# Fitting a nanobody to an aromatic protein face

A β-sheet covered in aromatic side chains poses an awkward chemical problem. Its rings offer broad surfaces to bury, but tyrosine hydroxyls, histidines and scattered carboxylates need polar partners once water is pushed aside. Our target, a DUF11 domain-containing protein from Streptomycetaceae, presents such a face, and the binder is a 122-residue nanobody.

The structures and binding effects described here, however plausible, are computed rather than measured.

Target sequence: MLTSPASAEAAWDSYSIDRQTVRPGETFTITMTLTNTETTDIVFSYEYIEPNWPMNVTPGIVEAVGCGGDVTDCSVSGKTAVFHPRVPIAPGDSRSVTFTARALPPPVPGSGPMRLSWSPYMYYEYDYTPGGPLHSRIHQAWVPQLTVETDYS

Starting nanobody: QVQLVESGGGSVQAGGSLRLSCAASGSISNILLLGWYRQAPGKQRELVAAIFEDGDTFYADFVKGRFTISRDNAKNTVYLQMNSLKPEDTAVYYCKAVEIDRDNPDGHTDYWGQGTQVTVSS

Folding the sequences together gives this model.
Amino acid sequence: MLTSPASAEAAWDSYSIDRQTVRPGETFTITMTLTNTETTDIVFSYEYIEPNWPMNVTPGIVEAVGCGGDVTDCSVSGKTAVFHPRVPIAPGDSRSVTFTARALPPPVPGSGPMRLSWSPYMYYEYDYTPGGPLHSRIHQAWVPQLTVETDYS
Amino acid sequence: QVQLVESGGGSVQAGGSLRLSCAASGSISNILLLGWYRQAPGKQRELVAAIFEDGDTFYADFVKGRFTISRDNAKNTVYLQMNSLKPEDTAVYYCKAVEIDRDNPDGHTDYWGQGTQVTVSS
């Protein structure tokens, strides 16, 4: 049984972003992977991503343009993506999803670079006891390297 | 503290409709989702429909467009409109609220209602 708190976070979450700097019109992709470290199937999973405040409420800067991966479905709206990774996820199996966004022109001419970061949410339900109540867990990632900076030069 | 109270369950013939309501009392300041779950005898409790804080909705595959989840403007009540009911929809239906709670080791707190029986006869 894998019971270490530190390994649980590291073992069942991973995140990557395919670039560190983005110019207006260019896209970038964040990949998020959920690994089932529970002892029973995950039977429902929801993942949510938007820029951290204040960029989530600042007009412009970035727009969500696509989502995909190993999902039952996903959608984008504004700066946000929502995913339902394909279920069931057996113990030890993983699902990877992708979020694609595009940098927009600077909000005001002469703006300096904008720094975007993300702290995605993962919520999932799993059945620890047959016939009993579902178990659930939420995890909000704190991933300092999950950042991109705009390049308005 | 937070209490969830379901209402609207009952018995109907196949093809009929029911509307379930769930009222939340108390303060929930950071809701991730409000949802309806069901459990038939001898089966695992399963998600039926959920509505998230941003208004996004999710439906289990077995719903197939027959049910609609909604939330009123006050955000304290969630509904499940159930149309074209089938005998296999017979179950106890539970309301659930998930609150993001950074002080909880699990990152959240689940609140469950006591359940309301739905019985669909052929």
């Amino acid at each position: 049984m894998l019971t270490s708190p530190a390994s649980a976070e590291a073992a069942w979450d991973s995140y990557s972003i395919d670039r560190q700097t983005v110019r207006p019109g260019e896209t970038f992709t964040i990949t998020m992977t959920l690994t089932n470290t529970e002892t029973t199937d995950i039977v429902f999973s929801y993942e949510y991503i938007e820029p951290n405040w204040p960029m989530n409420v600042t007009p412009g800067i970035v727009e969500a343009v696509g989502c995909g991966g190993d999902v039952t479905d996903c959608s984008v709206s504004g700066k946000t993506a929502v995913f339902h990774p394909r279920v069931p996820i057996a113990p030890g199996d993983s699902r990877s999803v992708t979020f694609t966004a595009r940098a927009l022109p600077p909000p005001v001419p002469g703006s300096g670079p904008m720094r975007l970061s993300w702290s995605p949410y993962m919520y999932y339900e799993y059945d620890y006891t047959p016939g009993g109540p579902l178990h659930s867990r939420i995890h909000q990632a704190w991933v300092p390297q999950l950042t991109v900076e705009t390049d308005y030069s | 503290q937070v209490q969830l109270v379901e209402s609207g369950g009952g018995s109907v013939q196949a093809g009929g409709s029911l509307r379930l309501s769930c009222a939340a009392s108390g303060s929930i300041s950071n809701i991730l989702l409000l949802g309806w779950y069901r459990q038939a005898p001898g089966k695992q409790r399963e998600l039926v429909a959920a509505i998230f804080e941003d208004g996004d909705t999710f439906y289990a595959d077995f719903v197939k467009g027959r049910f609609t989840i909604s939330r009123d403007n006050a955000k304290n009540t969630v509904y499940l409109q159930m149309n074209s009911l089938k005998p296999e929809d017979t179950a106890v239906y539970y309301c659930k609220a998930v609150e993001i709670d950074r002080d909880n080791p699990d990152g959240h707190t689940d609140y469950w209602g006591q359940g309301t029986q739905v019985t669909v006869s052929s």

Numbering runs sequentially along each chain, without an antibody numbering scheme. Each step mutates the parent sequence, meaning the best design so far.

## 1. L32R and F58L

Relative to the parent sequence, L32R with F58L greatly weakens the predicted association. In the parent, Leu32 of the nanobody's CDR1 loop rests against target Tyr46 and Tyr123, while Phe58 of CDR2 meets target Phe44 and His84. The variant cannot be placed reliably. Either a charge among the tyrosines or the loss of a ring could be responsible.

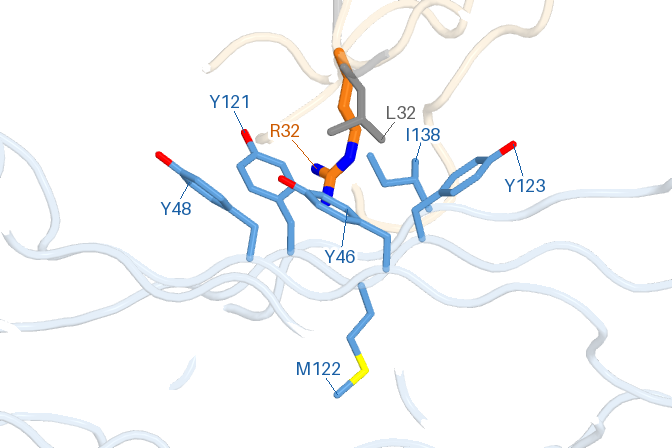
L32R overlaid on the parent's pose near target Tyr46 and Tyr123, with the old side chain gray, the new one orange and target residues blue. The close-ups each come from a single predicted structure, whose polar contacts are dashed; the text goes by what most predictions agree on, which may be fewer bonds.

## 2. K96F

With K96F on the binder, predicted binding drops sharply. Lys96, in CDR3, forms a salt bridge with target Glu125 and a hydrogen bond to target Tyr123. Phenylalanine can make neither, which probably explains why no convincing complex emerges.

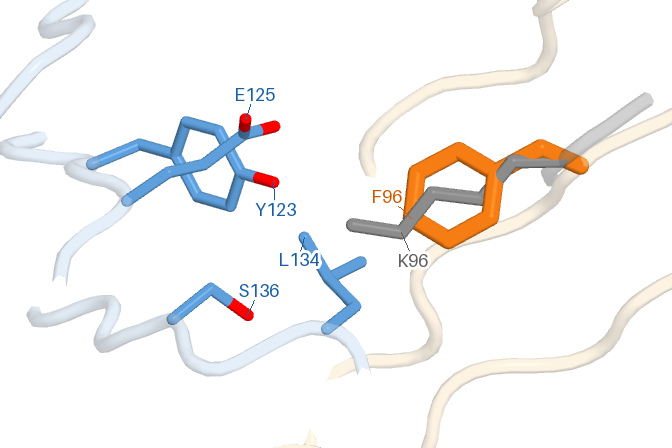
K96F beside target Tyr123 and Glu125.

## 3. F52Y and V98A

As for F52Y with V98A, the binder is expected to bind far worse, and its position becomes uncertain. Phe52 in CDR2 sits among target Phe44, Tyr46 and His84, and Val98 in CDR3 touches target Tyr123. The added hydroxyl may crowd the aromatic cluster, or alanine may leave a gap.

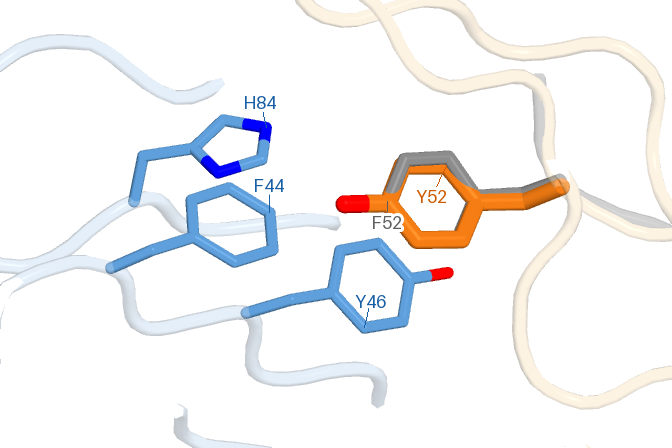
F52Y overlaid on the parent's pose with target Phe44, Tyr46 and His84.

## 4. F52Y and I100Y

Modeling suggests that, upon F52Y and I100Y, the binder loses much of its affinity. Again there is no dependable pose. Ile100 in CDR3 lies against target Tyr121, where a bulky ring might not fit. Suspicion falls on F52Y, which this pair shares with the previous one, but it has not been tested alone.

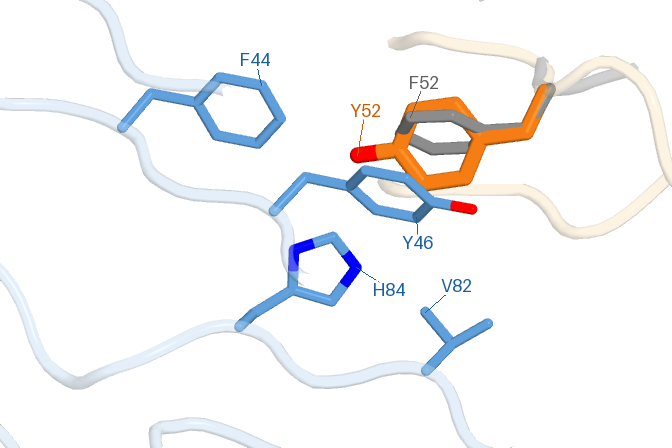
F52Y overlaid on the parent's pose among target Phe44, Tyr46, Val82 and His84.

## 5. L32I

L32I modifies the binder, and its predicted affinity falls. Isoleucine matches leucine in size and greasiness but branches closer to the backbone. The variant has no trustworthy pose, though the result suggests that shape matters against target Tyr46 and Tyr123.

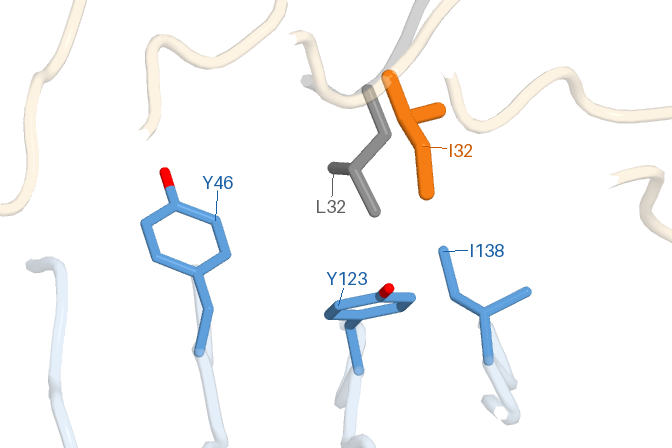
L32I near target Tyr46, Tyr123 and Ile138.

## 6. D56E

Compared with the parent sequence, D56E severely weakens the modeled association and leaves the pose unresolved. Asp56 in CDR2 rests against target Val82. Glutamate keeps the charge, so its extra length is the likely difficulty.

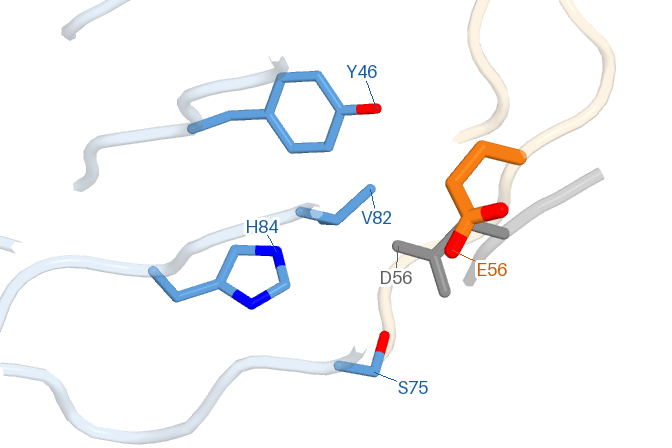
D56E near target Val82 and His84.

## 7. D106L

D106L sends predicted binding up. Asp106 in CDR3 only grazes target Ile138, whereas leucine settles against target His139. Elsewhere, binder Pro105 now meets target Gln140, and binder Asp56 gains a hydrogen bond to target His84. These added contacts plausibly account for the gain, and the variant becomes the parent sequence.

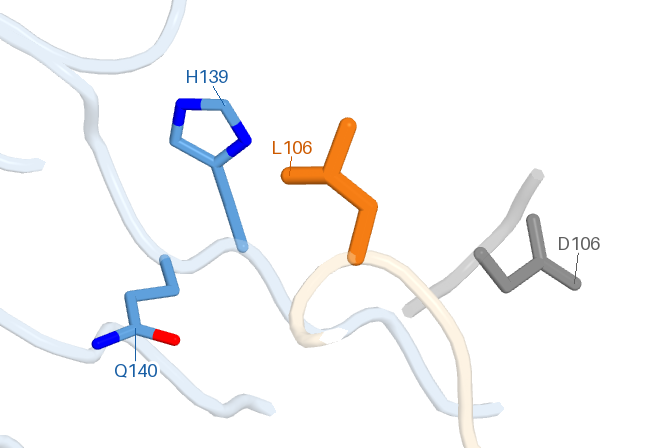
D106L beside target His139 and Gln140, with the old binder overlaid on the new pose.

## 8. D56Q

With D56Q, the binder ends up binding worse in the model. Glutamine still touches target Val82 but lacks aspartate's hydrogen bond to target His84. Together with D56E, this suggests that a longer side chain suits the position poorly, charged or not.

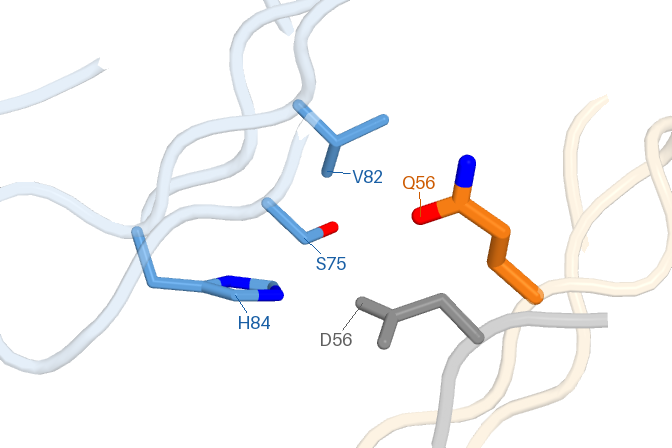
D56Q with target Ser75, Val82 and His84.

## 9. L33D

Modeling points to a large loss of affinity upon L33D. Leu33 in CDR1 leans on target Tyr123, and the aspartate variant finds no credible placement. Burying a carboxylate against that ring would probably cost hydration with little in return.

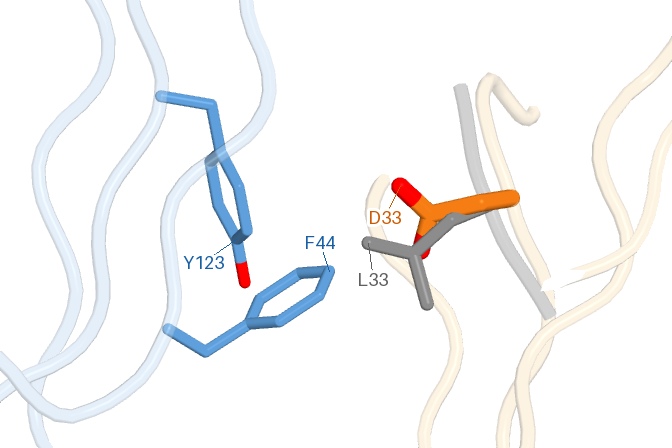
L33D overlaid on the parent's pose near target Phe44 and Tyr123.

## 10. D54N and P105M

When D54N and P105M modify the binder, its predicted affinity rises. Position 54 in CDR2 only brushes target Tyr46 and Val82, before and after. In CDR3, Met105 keeps proline's contact with target Gln140 and also reaches target Tyr121. That tyrosine gains binder Leu32 as a partner and loses binder Ile100.

Flexible methionine suits an aromatic surface, but removing the charge at position 54 could also help. Both mutations carry forward.

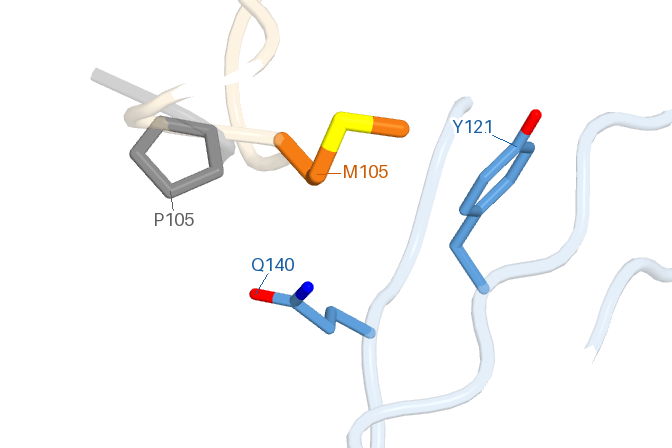
P105M with target Tyr121 and Gln140.

## 11. L106E

Relative to the parent sequence, L106E strengthens the predicted association. In the current parent, Leu106 makes only glancing contact with target Ile138. Glutamate lies along target His139 and hydrogen-bonds to it. Since the original aspartate carries the same charge, the advantage probably lies in delivering a polar tip at the necessary distance. Glu106 is kept.

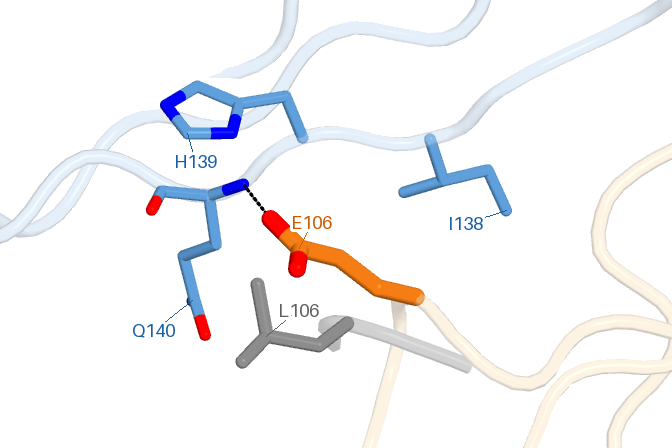
L106E near target Ile138, His139 and Gln140.

## 12. L32V and H108Q

L32V and H108Q together bring predicted binding far down. Val32 keeps target Tyr121 but trades Tyr123 for Ile138. In CDR3, Gln108 preserves histidine's hydrogen bond to target Ser136 and its contacts with Arg137 and Ile138, and adds a bond to the Ile138 backbone. Binder Asn54 and Lys96 also gain hydrogen bonds, to target Tyr46 and Ser136 respectively.

These contacts do not readily explain so large a loss. Giving up leucine's fit against Tyr123 may matter, but neither mutation is isolated.

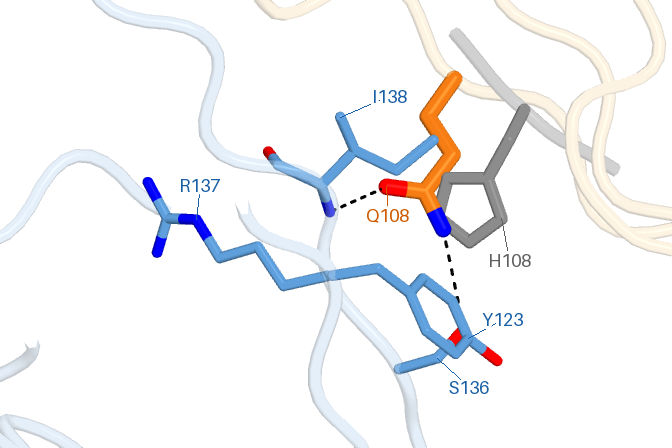
H108Q with target Tyr123, Ser136, Arg137 and Ile138.

## 13. F58D

As for F58D, the expected result is far worse binding, with no reliable pose. A small carboxylate replaces the ring that covers target Phe44 and His84. The loss of that broad contact is a likely cause.

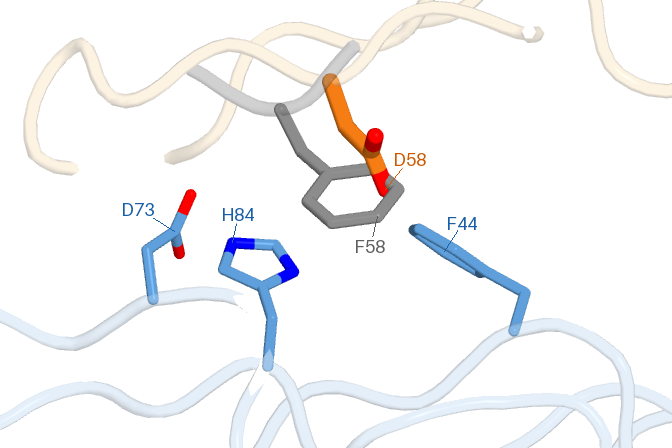
F58D near target Phe44, Asp73 and His84.

## 14. F52G

Modeling suggests that the binder loses affinity upon F52G. Glycine gives up the contacts with target Phe44 and His84 and scarcely reaches Tyr46. Binder Leu33 now meets that tyrosine, and binder Glu53 hydrogen-bonds to target Tyr48, but these apparently cannot make up for the missing ring.

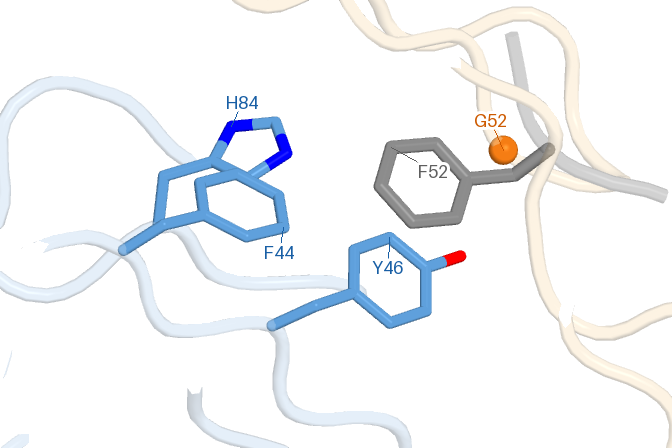
F52G with target Phe44, Tyr46 and His84.

## 15. L32E and N54Y

L32E and N54Y alter the binder, and its computed affinity falls steeply, leaving the pose in doubt. Glutamate puts a charge where leucine meets target Tyr121 and Tyr123. Tyrosine adds bulk where Asn54 merely skims target Tyr46, Tyr48 and Val82. Either could be harmful, although every variant that replaces Leu32 has fared worse.

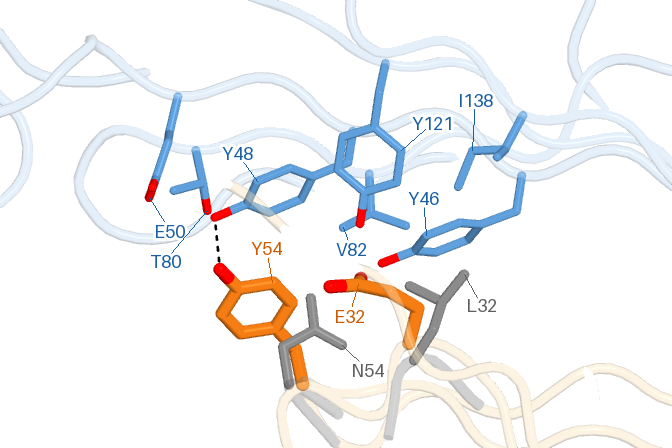
L32E and N54Y near target Tyr46, Tyr48, Val82 and Tyr121.

## 16. L33M and D56S

Compared with the parent sequence, L33M with D56S strengthens the modeled association. Met33 rests on target Tyr123, as leucine does. Asp56 by now only skirts target Ser75 and Val82, and serine is similarly peripheral near Tyr46 and Val82. The contacts do not explain the gain, though methionine may mold better to the ring or serine may be easier to accommodate. Both mutations are kept.

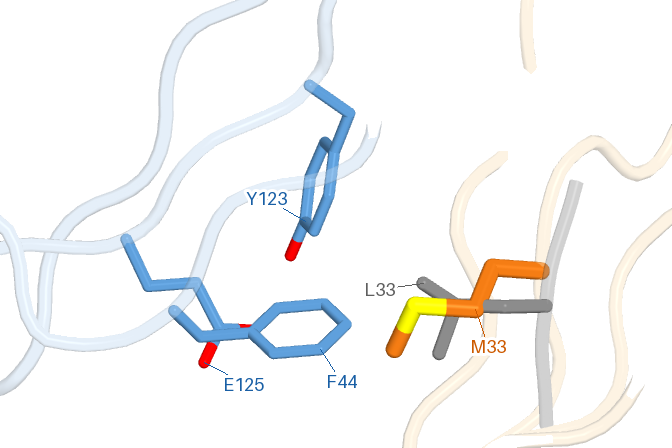
L33M near target Phe44, Tyr123 and Glu125.

## 17. F58Y

F58Y leaves predicted binding about flat. Tyrosine covers target Phe44 and His84 just as phenylalanine does, so the ring seems to do the work and the hydroxyl adds little. The parent keeps Phe58.

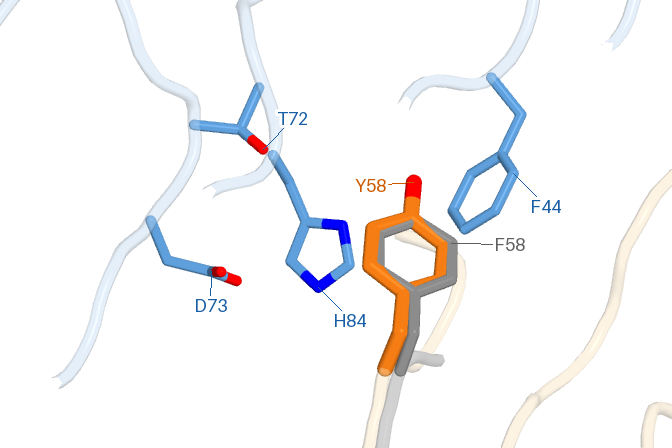
F58Y with target Phe44, Asp73 and His84.

## The resulting design

The best design comes from step 16 and differs from the start by L33M, D54N, D56S, P105M and D106E. It is predicted to bind far better than the starting nanobody, with a confidently modeled interface.

Final nanobody: QVQLVESGGGSVQAGGSLRLSCAASGSISNILMLGWYRQAPGKQRELVAAIFENGSTFYADFVKGRFTISRDNAKNTVYLQMNSLKPEDTAVYYCKAVEIDRDNMEGHTDYWGQGTQVTVSS

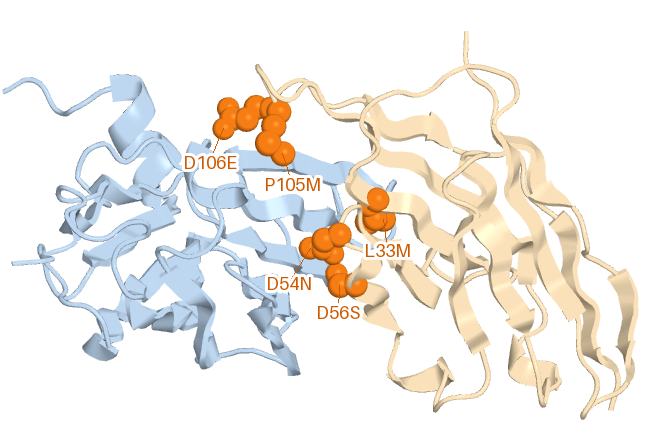
The final complex, with the target pale blue, the binder pale orange and side chains that differ from the start as orange spheres.

## What this target wants

The predictions favor nonpolar cover for the target's rings. Binder Phe52 and an aromatic residue at 58 serve the patch around target Phe44 and His84, supported by framework Leu47. Leu32, Met33 and Val98 surround target Tyr123, while Leu32 and Met105 meet target Tyr121.

They also favor well-placed polar partners. Binder Lys96 pairs with target Glu125, which framework Tyr37 also hydrogen-bonds. His108 and Asp110 bond to target Ser136, and Glu106 reaches target His139 and the Gln140 backbone. The final model adds bonds from binder Glu53 to target Tyr121 and from framework Gln44 to target Asp127.

The models argue against replacing Leu32 or Lys96, removing the ring at 52, putting aspartate at 33 or 58, and lengthening the side chain at 56. Tyrosine at 52 is suspect too, though it was only tried alongside other mutations.